Student: Which surface of the target does this nanobody cover?

Tutor: The target is the N-terminal MTTase domain of the ribosomal protein uS12 methylthiotransferase RimO from Roseiflexus sp. The nanobody covers a strand, the loop leading into it and the helices on either side, and it reaches a neighbouring loop and the end of the chain. Both the structures and the binding outcomes judged from their interfaces are computed, not measured.

Student: Here are the sequences, each numbered sequentially, without an antibody numbering scheme.

Target: MKFHIITLGCPKNQVDSEGMSSILAAQGHTPVAHADDADVVVVNTCSFIAAAREETLDVLREVAARKTPGQYLVAAGCMAESHSALVAAAPGVDALLSTREWMRIGDVVDTLQR

Starting nanobody: QVQLVESGGGMVQPGGSLRLSCAASGFPFHLVLMSWVRRAPGKGPEWVSVISNDDDSTSYADSVEGRFTISRDNAKNTLYLQMNSLKPEDTALYYCARGGTRGGGLPRYWGQGTQVTVSS

Predicted starting complex, target first:
Amino acid sequence: MKFHIITLGCPKNQVDSEGMSSILAAQGHTPVAHADDADVVVVNTCSFIAAAREETLDVLREVAARKTPGQYLVAAGCMAESHSALVAAAPGVDALLSTREWMRIGDVVDTLQR
Amino acid sequence: QVQLVESGGGMVQPGGSLRLSCAASGFPFHLVLMSWVRRAPGKGPEWVSVISNDDDSTSYADSVEGRFTISRDNAKNTLYLQMNSLKPEDTALYYCARGGTRGGGLPRYWGQGTQVTVSS
């Protein structure tokens, strides 16, 4: 599938996003430059401070509002772990990956693809 | 292949209770969010509730919060909806769905539904 990763917040999230991108590419998935062109959009979330949480929710809402029937949305990162109820309530989220489980991104994407 | 099979619906008086079940197969159940969606007569689909992969987090529509409880058993690949204090407006066909809603749209994978009828 084509994938796009939106990375929010801190440098640790950038490292995790690079790891997720590498896993997906090794499994034969293709990175694309824009969320609109992707089959799966991954939002690597941040909850370090309240402003970061509000930014994360705004991004999730925007992505979900533009989501098409053929697209999947995965929320990863620290807000997906620490505030999972708020993230799960965002319309259109199909899976959550905690900060400790980002390496499972390949399994999640393969599950959603079926 | 992905299969979702709902059960546990029926007729019940106002104030009564029902527990819905959804048997899931054909995918790693523990990796995805699960939802309940309902369709009342003459209305479009309405999101009811969602539960996270690891069952730690739940969310509910305002119309059912406090009365309905979503849960899952990842060892049994089963999703549940406990419905208490039922009202006539809860009458609907209830669907189990994989993933969240799609901006108010229909989920990609959902079952055949189980009918809940609340009347005196």
């Amino acid at each position: 599938m084509k994938f796009h990763i939106i990375t929010l917040g801190c440098p640790k999230n950038q490292v995790d996003s690079e790891g997720m991108s590498s896993i997906l590419a090794a499994q034969g998935h293709t990175p694309v430059a824009h969320a609109d062109d992707a089959d799966v959009v991954v939002v690597n979330t941040c909850s370090f401070i309240a402003a970061a949480r509000e930014e994360t929710l705004d991004v999730l809402r925007e992505v979900a509002a533009r989501k098409t029937p053929g697209q999947y949305l995965v929320a990863a990162g620290c807000m997906a772990e620490s505030h999972s109820a708020l993230v799960a309530a965002a319309p259109g989220v199909d899976a959550l990956l905690s900060t400790r489980e980002w390496m499972r991104i390949g399994d999640v994407v393969d599950t959603l693809q079926r | 292949q992905v299969q979702l099979v709902e059960s546990g619906g029926g007729m019940v008086q106002p104030g009564g209770s029902l527990r819905l079940s959804c048997a899931a197969s054909g995918f790693p159940f523990h990796l995805v969010l699960m939802s309940w969606v309902r369709r009342a007569p003459g209305k479009g689909p309405e999101w009811v509730s969602v539960i996270s992969n690891d069952d730690d987090s739940t969310s509910y529509a305002d119309s059912v919060e406090g009365r309905f409880t979503i849960s899952r058993d990842n060892a049994k690949n089963t999703l549940y909806l406990q419905m208490n204090s039922l009202k006539p407006e809860d009458t609907a066909l209830y669907y189990c769905a994989r993933g969240g809603t799609r901006g108010g749209g229909l989920p990609r994978y959902w079952g055949q539904g189980t009918q809940v009828t609340v009347s005196s």

How do they meet?

Tutor: In the binder's CDR1, Leu33 lies against target Ala88 and Val93 through Leu96, with a backbone hydrogen bond to Asp94. CDR2 reaches the target helix around Ser84, and CDR3 hydrogen-bonds to target Tyr72, Val93 and Arg114, among others. Each candidate is made from and compared with the incumbent, the best design so far.

Student: What does S52G/R102F/R108Y do?

Tutor: It scores about level with the start, which remains the incumbent. Binder Arg108 hydrogen-bonds to target Tyr72, while binder Ser52 and Arg102 only graze the surface. The candidate's placement is uncertain, so contacts cannot explain the tie.

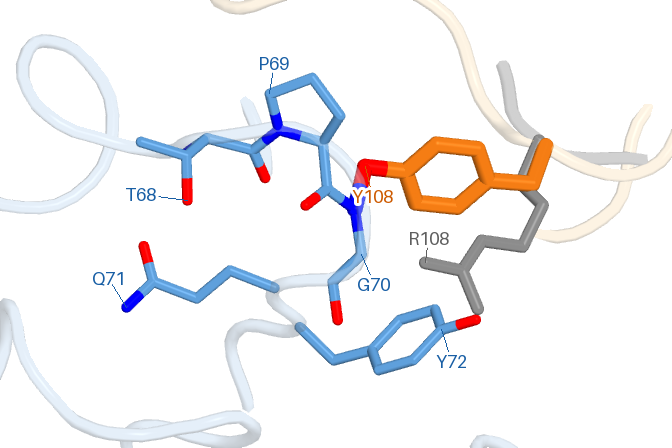
R108Y beside target Thr68 through Tyr72, with the old side chain gray, the new one orange and target residues blue. Only one of the repeated predictions is pictured each time, with dashes for its possible hydrogen bonds; the text goes by what most predictions agree on, which may be fewer bonds.

Student: And R98Y/G100K?

Tutor: That pair is predicted to bind worse. Binder Arg98 hydrogen-bonds to the backbone of target Thr111, Leu112 and Arg114, and binder Gly100 to that of target Val93. No reliable pose emerges, but tyrosine may fail to replace arginine's bonds, or lysine may crowd a close backbone approach.

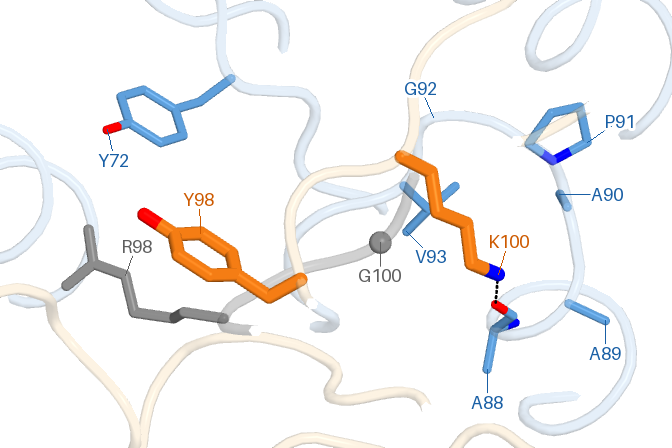
G100K and R98Y, with target Tyr72 and Ala88 through Val93.

Student: How about P28H/R98L?

Tutor: It scores below the incumbent. Binder Pro28 rests on target Thr111, and leucine cannot make the side-chain hydrogen bonds of binder Arg98. Either change could matter, as the new contacts are unclear.

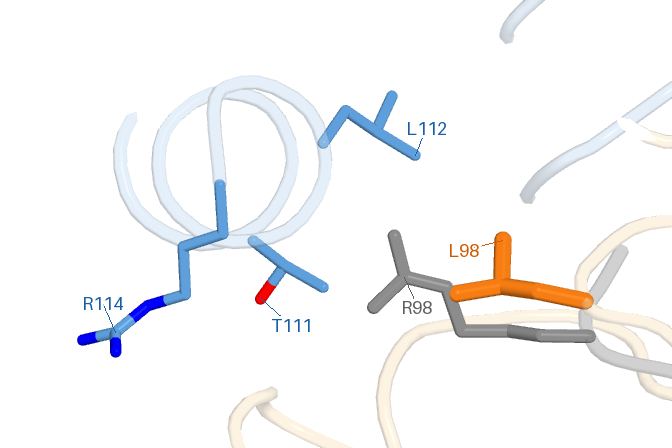
R98L near target Thr111, Leu112 and Arg114.

Student: What comes of S57A/T101R/G103E?

Tutor: This candidate is predicted to bind better and becomes the incumbent. Binder Thr101 only brushes target Gly92, whereas Arg101 forms a backbone hydrogen bond with it and leans on target Pro91. Binder Ala57 gives up serine's hydrogen bonds but still sits against target Ser84 and Ala85, and binder Glu103 has no steady contact. A closer fit to the target loop may explain the gain, though no substitution is isolated.

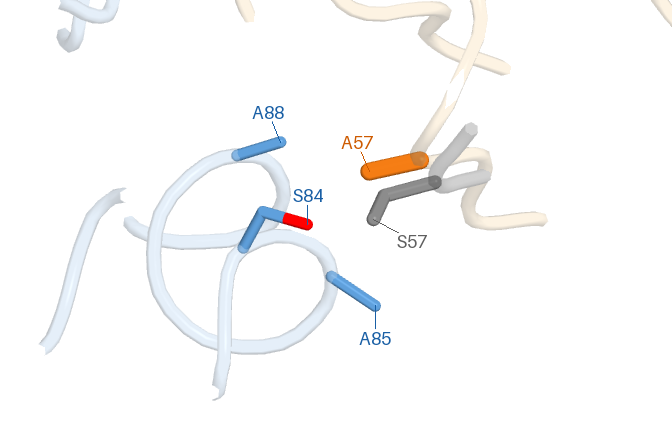
S57A against target Ser84, Ala85 and Ala88.

Student: What about S52G/N53T/R101Y?

Tutor: It is expected to be a far weaker binder. In the incumbent, Asn53 hydrogen-bonds to the backbone of target Leu96, and binder Arg101 lies on target Pro91. The candidate cannot be placed with confidence. S52G also appears in the earlier tie, so suspicion leans toward the other substitutions.

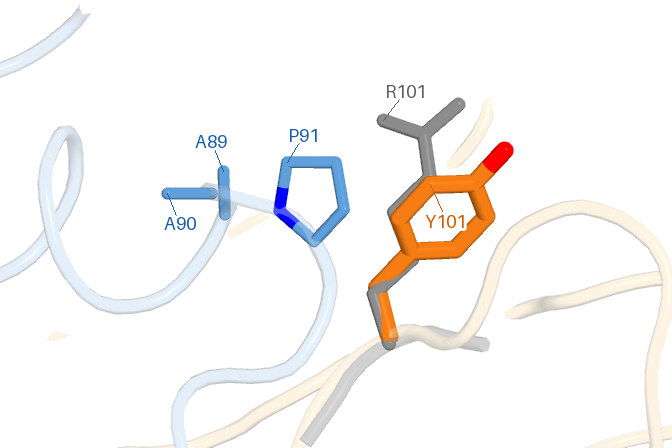
R101Y beside target Ala89, Ala90 and Pro91.

Student: And V32D/R98Y/R108F?

Tutor: That scores far below the incumbent, with no trustworthy pose. It removes the binder arginines that bond to target Arg114 on one side and Pro69 and Tyr72 on the other. It also puts a charge at binder position 32, near the target's acidic Asp94 and hydrophobic Leu112, probably a poor setting for aspartate.

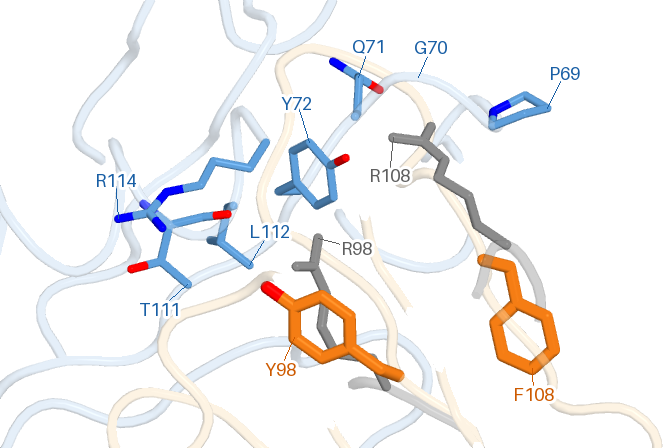
R108F and R98Y laid onto the earlier design's pose, with target Pro69, Tyr72, Thr111, Leu112 and Arg114.

Student: How does L33I/N53K fare?

Tutor: It is predicted to weaken binding greatly. Binder Leu33 and Asn53 both engage the target stretch from Val93 to Leu96. The new arrangement is uncertain, but isoleucine branches closer to the backbone and may fit badly, while lysine may be too long to reproduce asparagine's bond.

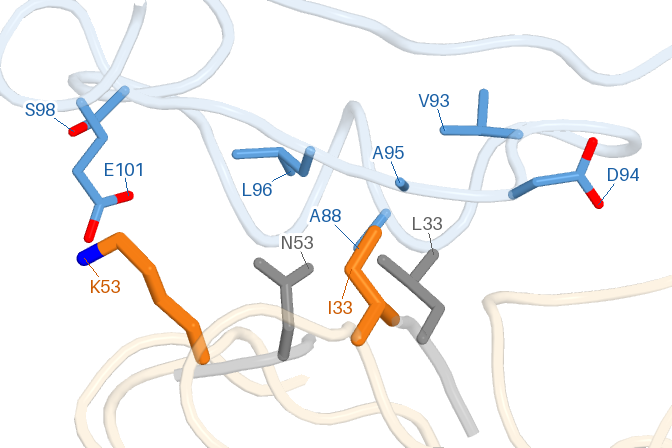
L33I and N53K, with target Ala88, Val93 through Leu96 and Glu101.

Student: What of L31V/S59T/R101M?

Tutor: The candidate is predicted to bind far worse. Binder Leu31, Ser59 and Arg101 rest on target Asp107, Ala89 and Pro91 respectively, so every CDR is altered at a contact. Without a dependable pose, the cause stays open.

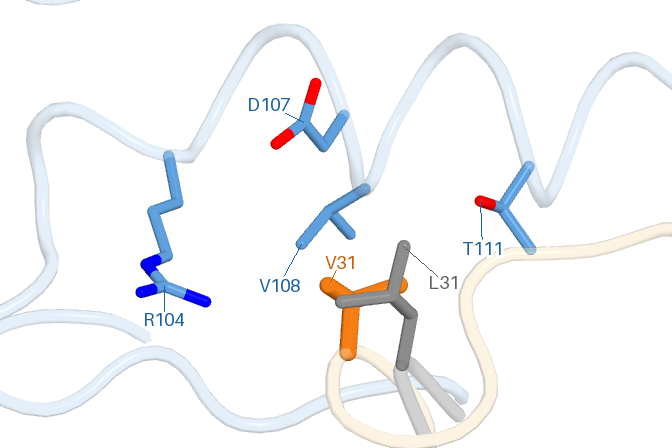
L31V near target Arg104, Asp107, Val108 and Thr111.

Student: And R101K/R108K?

Tutor: Predicted binding is about unchanged, and the incumbent stays. Binder Lys101 keeps the backbone bond to target Gly92, and binder Lys108 still hydrogen-bonds to target Tyr72. The arginines' packing and the bond to target Pro69 disappear, suggesting that the retained bonds matter more.

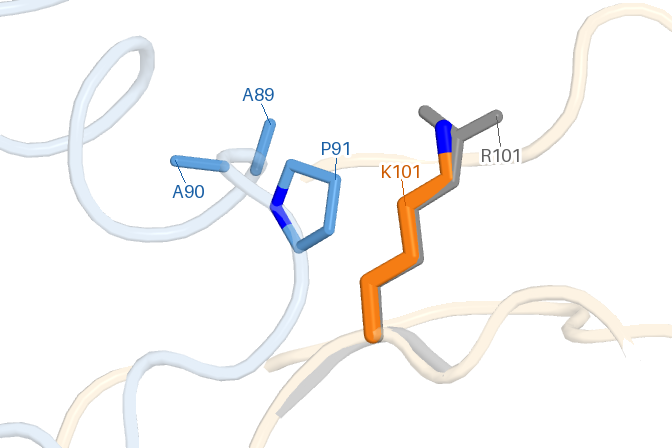
R101K next to target Ala89, Ala90 and Pro91.

Student: What happens with V32L/S52G/D56S?

Tutor: It scores above the incumbent and replaces it. Where binder Val32 scarcely reaches target Thr111 and Leu112, the longer Leu32 packs against both. Binder Leu33 gains contact with target Leu96, though binder Ala57 loses target Ala85. The binder's Gly52 and Ser56 touch only lightly, so better hydrophobic filling is plausible, but the credit belongs to the set.

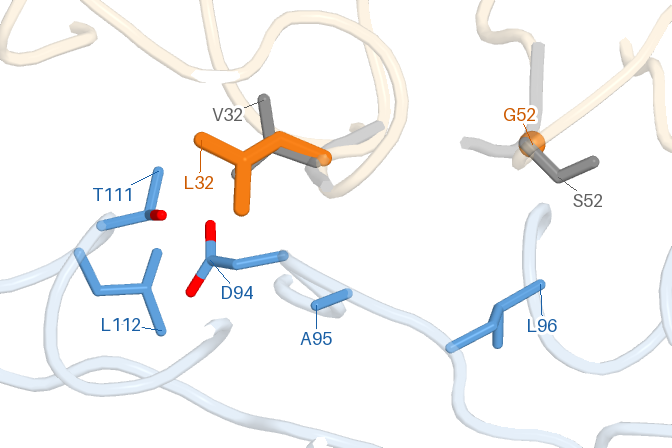
V32L and S52G, with target Asp94 through Leu96, Thr111 and Leu112.

Student: How about H30E/R98L/G100Y?

Tutor: It is expected to be a weaker binder. Binder Glu30 gains a salt bridge to target Arg104, and binder Tyr100 trades glycine's bond to target Val93 for one to Asp94 and packing on Pro91. Binder position 98 touches lightly either way. The pose shifts, and CDR1 gains contacts around target Leu96 but loses packing on Asp107 and Thr111. The new contacts apparently do not repay the old.

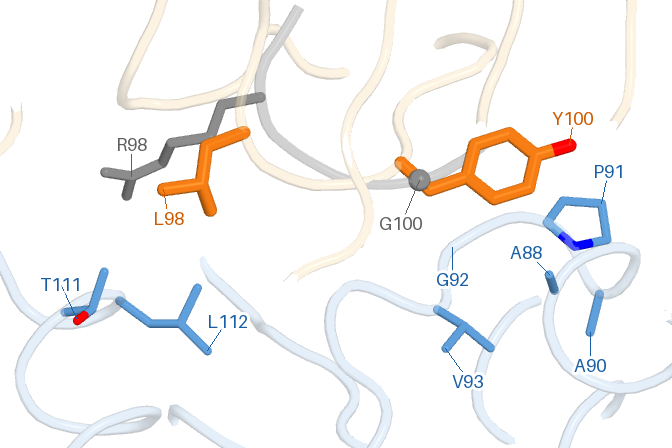
G100Y and R98L, with target Pro91 through Val93, Thr111 and Leu112.

Student: And L31F/R98H/G100T?

Tutor: This one scores far below the incumbent. Binder Leu31 fits against target Asp107 and Val108, Gly100 bonds to target Val93, and binder Arg98 makes only glancing contact. Extra bulk at 31 or 100 could obstruct the fit, though no reliable structure confirms it.

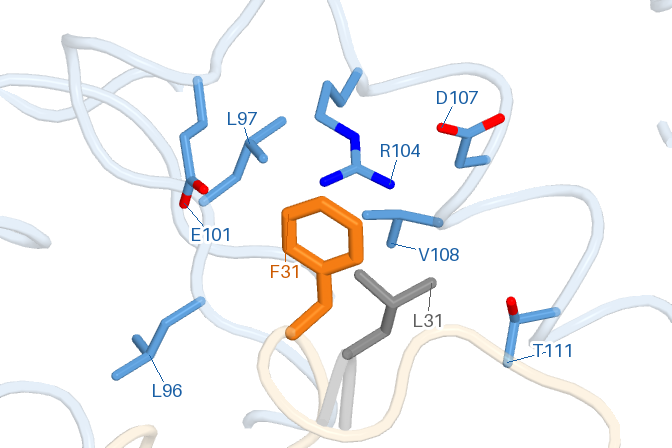
L31F among target Leu96, Arg104, Asp107 and Val108.

Student: What does N53L/R102Y/E103W give?

Tutor: A candidate predicted to bind much worse, with its placement unresolved. In the incumbent, Arg102 forms a salt bridge with target Asp94 while close to the positive Lys67. Binder Glu103 now rests on target Pro91, and binder Asn53 skims target Leu96. These contacts single out no cause.

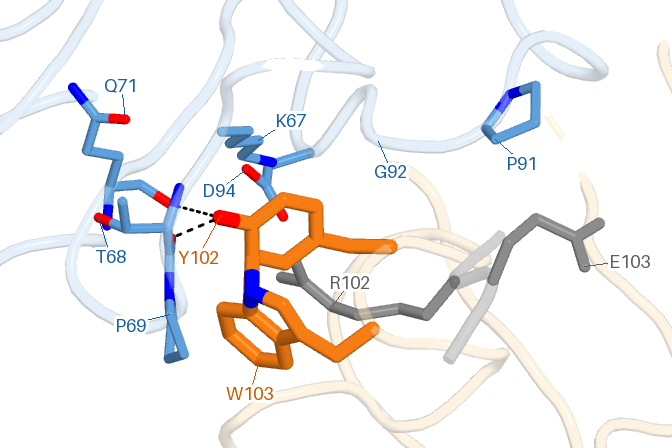
R102Y and E103W near target Lys67, Pro91, Gly92 and Asp94.

Student: And F29I/R102Y?

Tutor: Together they are predicted to strengthen binding, and both carry forward. Neither binder Ile29 nor Tyr102 contacts the target steadily. Losing Arg102 sacrifices the salt bridge but may relieve repulsion from target Lys67. Elsewhere, binder Gly26 gains a bond to target Arg114 and binder Val50 meets target Ala88, while binder Pro28 leaves target Thr111. The benefit may be indirect.

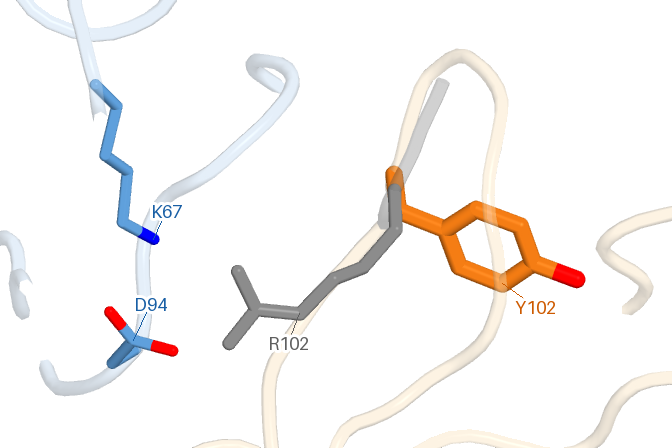
R102Y with target Lys67 and Asp94.

Student: How does G26S/F27W/R108L compare?

Tutor: It scores below the new incumbent. Binder Ser26 and Trp27 preserve the contacts with target Arg114 and Thr111. Binder Leu108, however, hardly reaches target Tyr72 and loses arginine's hydrogen bonds to it and to the backbone of Pro69 and Gln71. That looks the likeliest cost, despite bonds gained elsewhere.

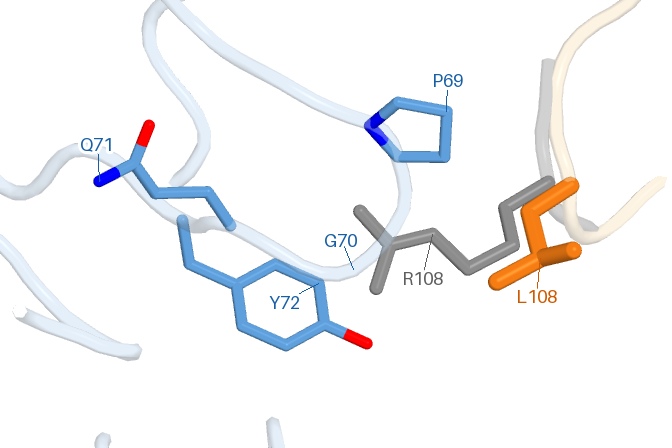
R108L beside target Pro69 through Tyr72.

Student: What about L33D/R108S/Y109W?

Tutor: It is expected to be a much weaker binder. Binder Asp33 keeps the backbone bond to target Asp94 but loses leucine's packing on Ala88, Val93 and Leu96, a nonpolar patch likely to disfavor charge. Binder Ser108 has no steady contact, and Trp109 loses tyrosine's bond to target Arg114, so the damage may be shared.

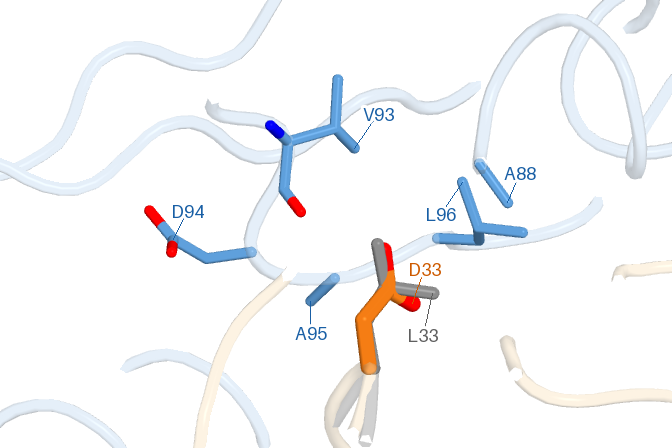
L33D against target Ala88 and Val93 through Leu96.

Student: And G26Y/V50S/R108M?

Tutor: These are predicted to weaken binding. Binder Tyr26 loses the bond to target Arg114, and the smaller, polar Ser50 only grazes target Ala88. Binder Met108 touches target Pro69 but cannot supply arginine's hydrogen bonds. Each loss could contribute.

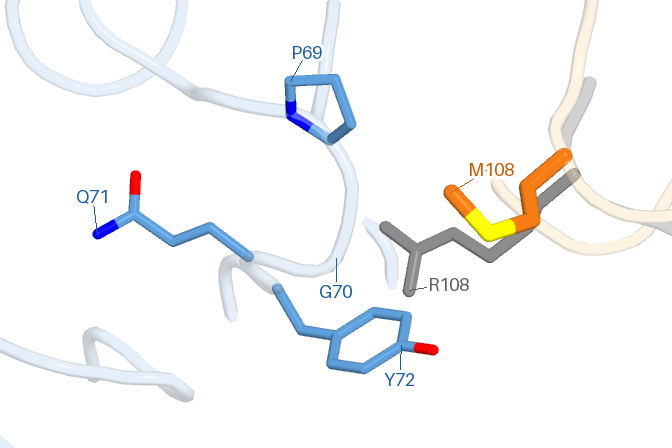
R108M near target Pro69 through Tyr72.

Student: What is the outcome of N53Y/R98L?

Tutor: It scores far below the incumbent. Binder Tyr53 exchanges asparagine's bond to target Glu101 for one to the backbone of Ala80, and spreads over target Ser84 and Leu96 through Ser98. Binder Leu98 loses arginine's light contacts, and binder Tyr109 no longer bonds to target Arg114. The contacts do not fully explain so large a drop.

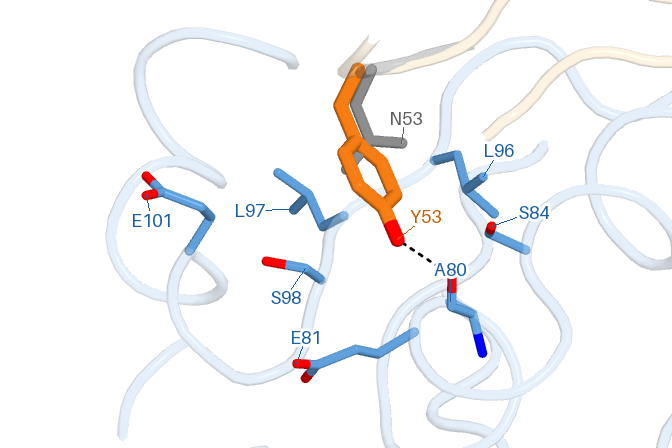
N53Y among target Ala80, Ser84, Leu96 through Ser98 and Glu101.

Student: And F27H/G99N/R101W?

Tutor: That candidate is predicted to bind far worse. Binder His27 still meets target Thr111, and binder Asn99 gains a bond to target Val93. But binder Trp101 loses the backbone bond to target Gly92, binder Glu103 leaves target Pro91, and binder Arg108 loses its bond to target Tyr72. This suggests that CDR3 seats less well overall.

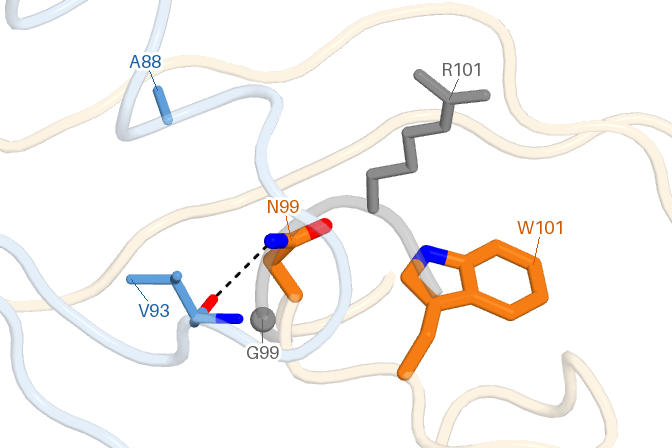
R101W and G99N with target Ala88 and Val93, the old binder laid onto the new pose.

Student: Which design ranks highest overall?

Tutor: The one carrying F29I/V32L/S52G/D56S/S57A/T101R/R102Y/G103E. It is predicted to bind far better than the start, with moderate confidence in its modelled interface.

Its sequence: QVQLVESGGGMVQPGGSLRLSCAASGFPIHLLLMSWVRRAPGKGPEWVSVIGNDDSATSYADSVEGRFTISRDNAKNTLYLQMNSLKPEDTALYYCARGGRYEGGLPRYWGQGTQVTVSS

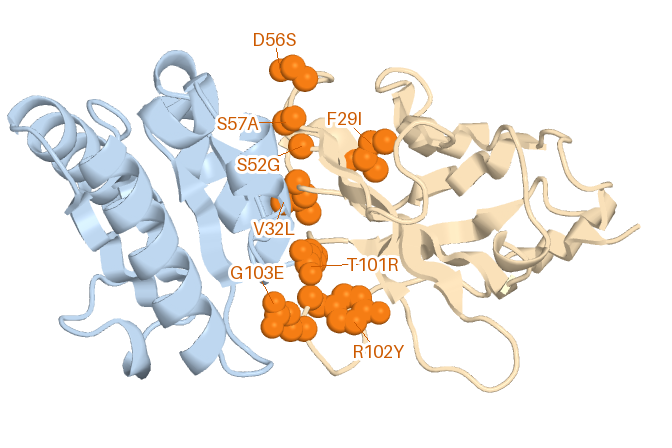
The whole final complex, with the target pale blue, the binder pale orange and side chains that differ from the start as orange spheres.

Student: So what does this target want from a binder?

Tutor: The predictions favor a nonpolar centre. Binder Leu33 covers target Ala88 and Val93 through Leu96, with binder Val50 alongside, while the binder's Phe27, Leu31 and Leu32 line the target helix from Asp107 to Leu112. A small side chain serves at binder 57, against target Ser84.

Around that centre they favor hydrogen bonds. The backbones of binder Gly100 and Arg101 pair with target Val93 and Gly92, and binder Arg108 reaches target Tyr72 and the loop before it. Lysine is tolerated at both 101 and 108. Binder Asn53 meets target Leu96 and Glu101, and binder Gly26 and Tyr109 hold target Arg114.

They disfavor aspartate at binder 32 or 33, added bulk at 100, and side chains at 108 that are very short or cannot hydrogen-bond. Every candidate replacing binder Asn53 or Arg98 also scores lower, even though Arg98 ends up touching the target only lightly. Because the substitutions come in groups, these preferences are inferences, but the predictions favor keeping both residues, and preserving the existing packing and backbone bonds over adding contacts that displace them.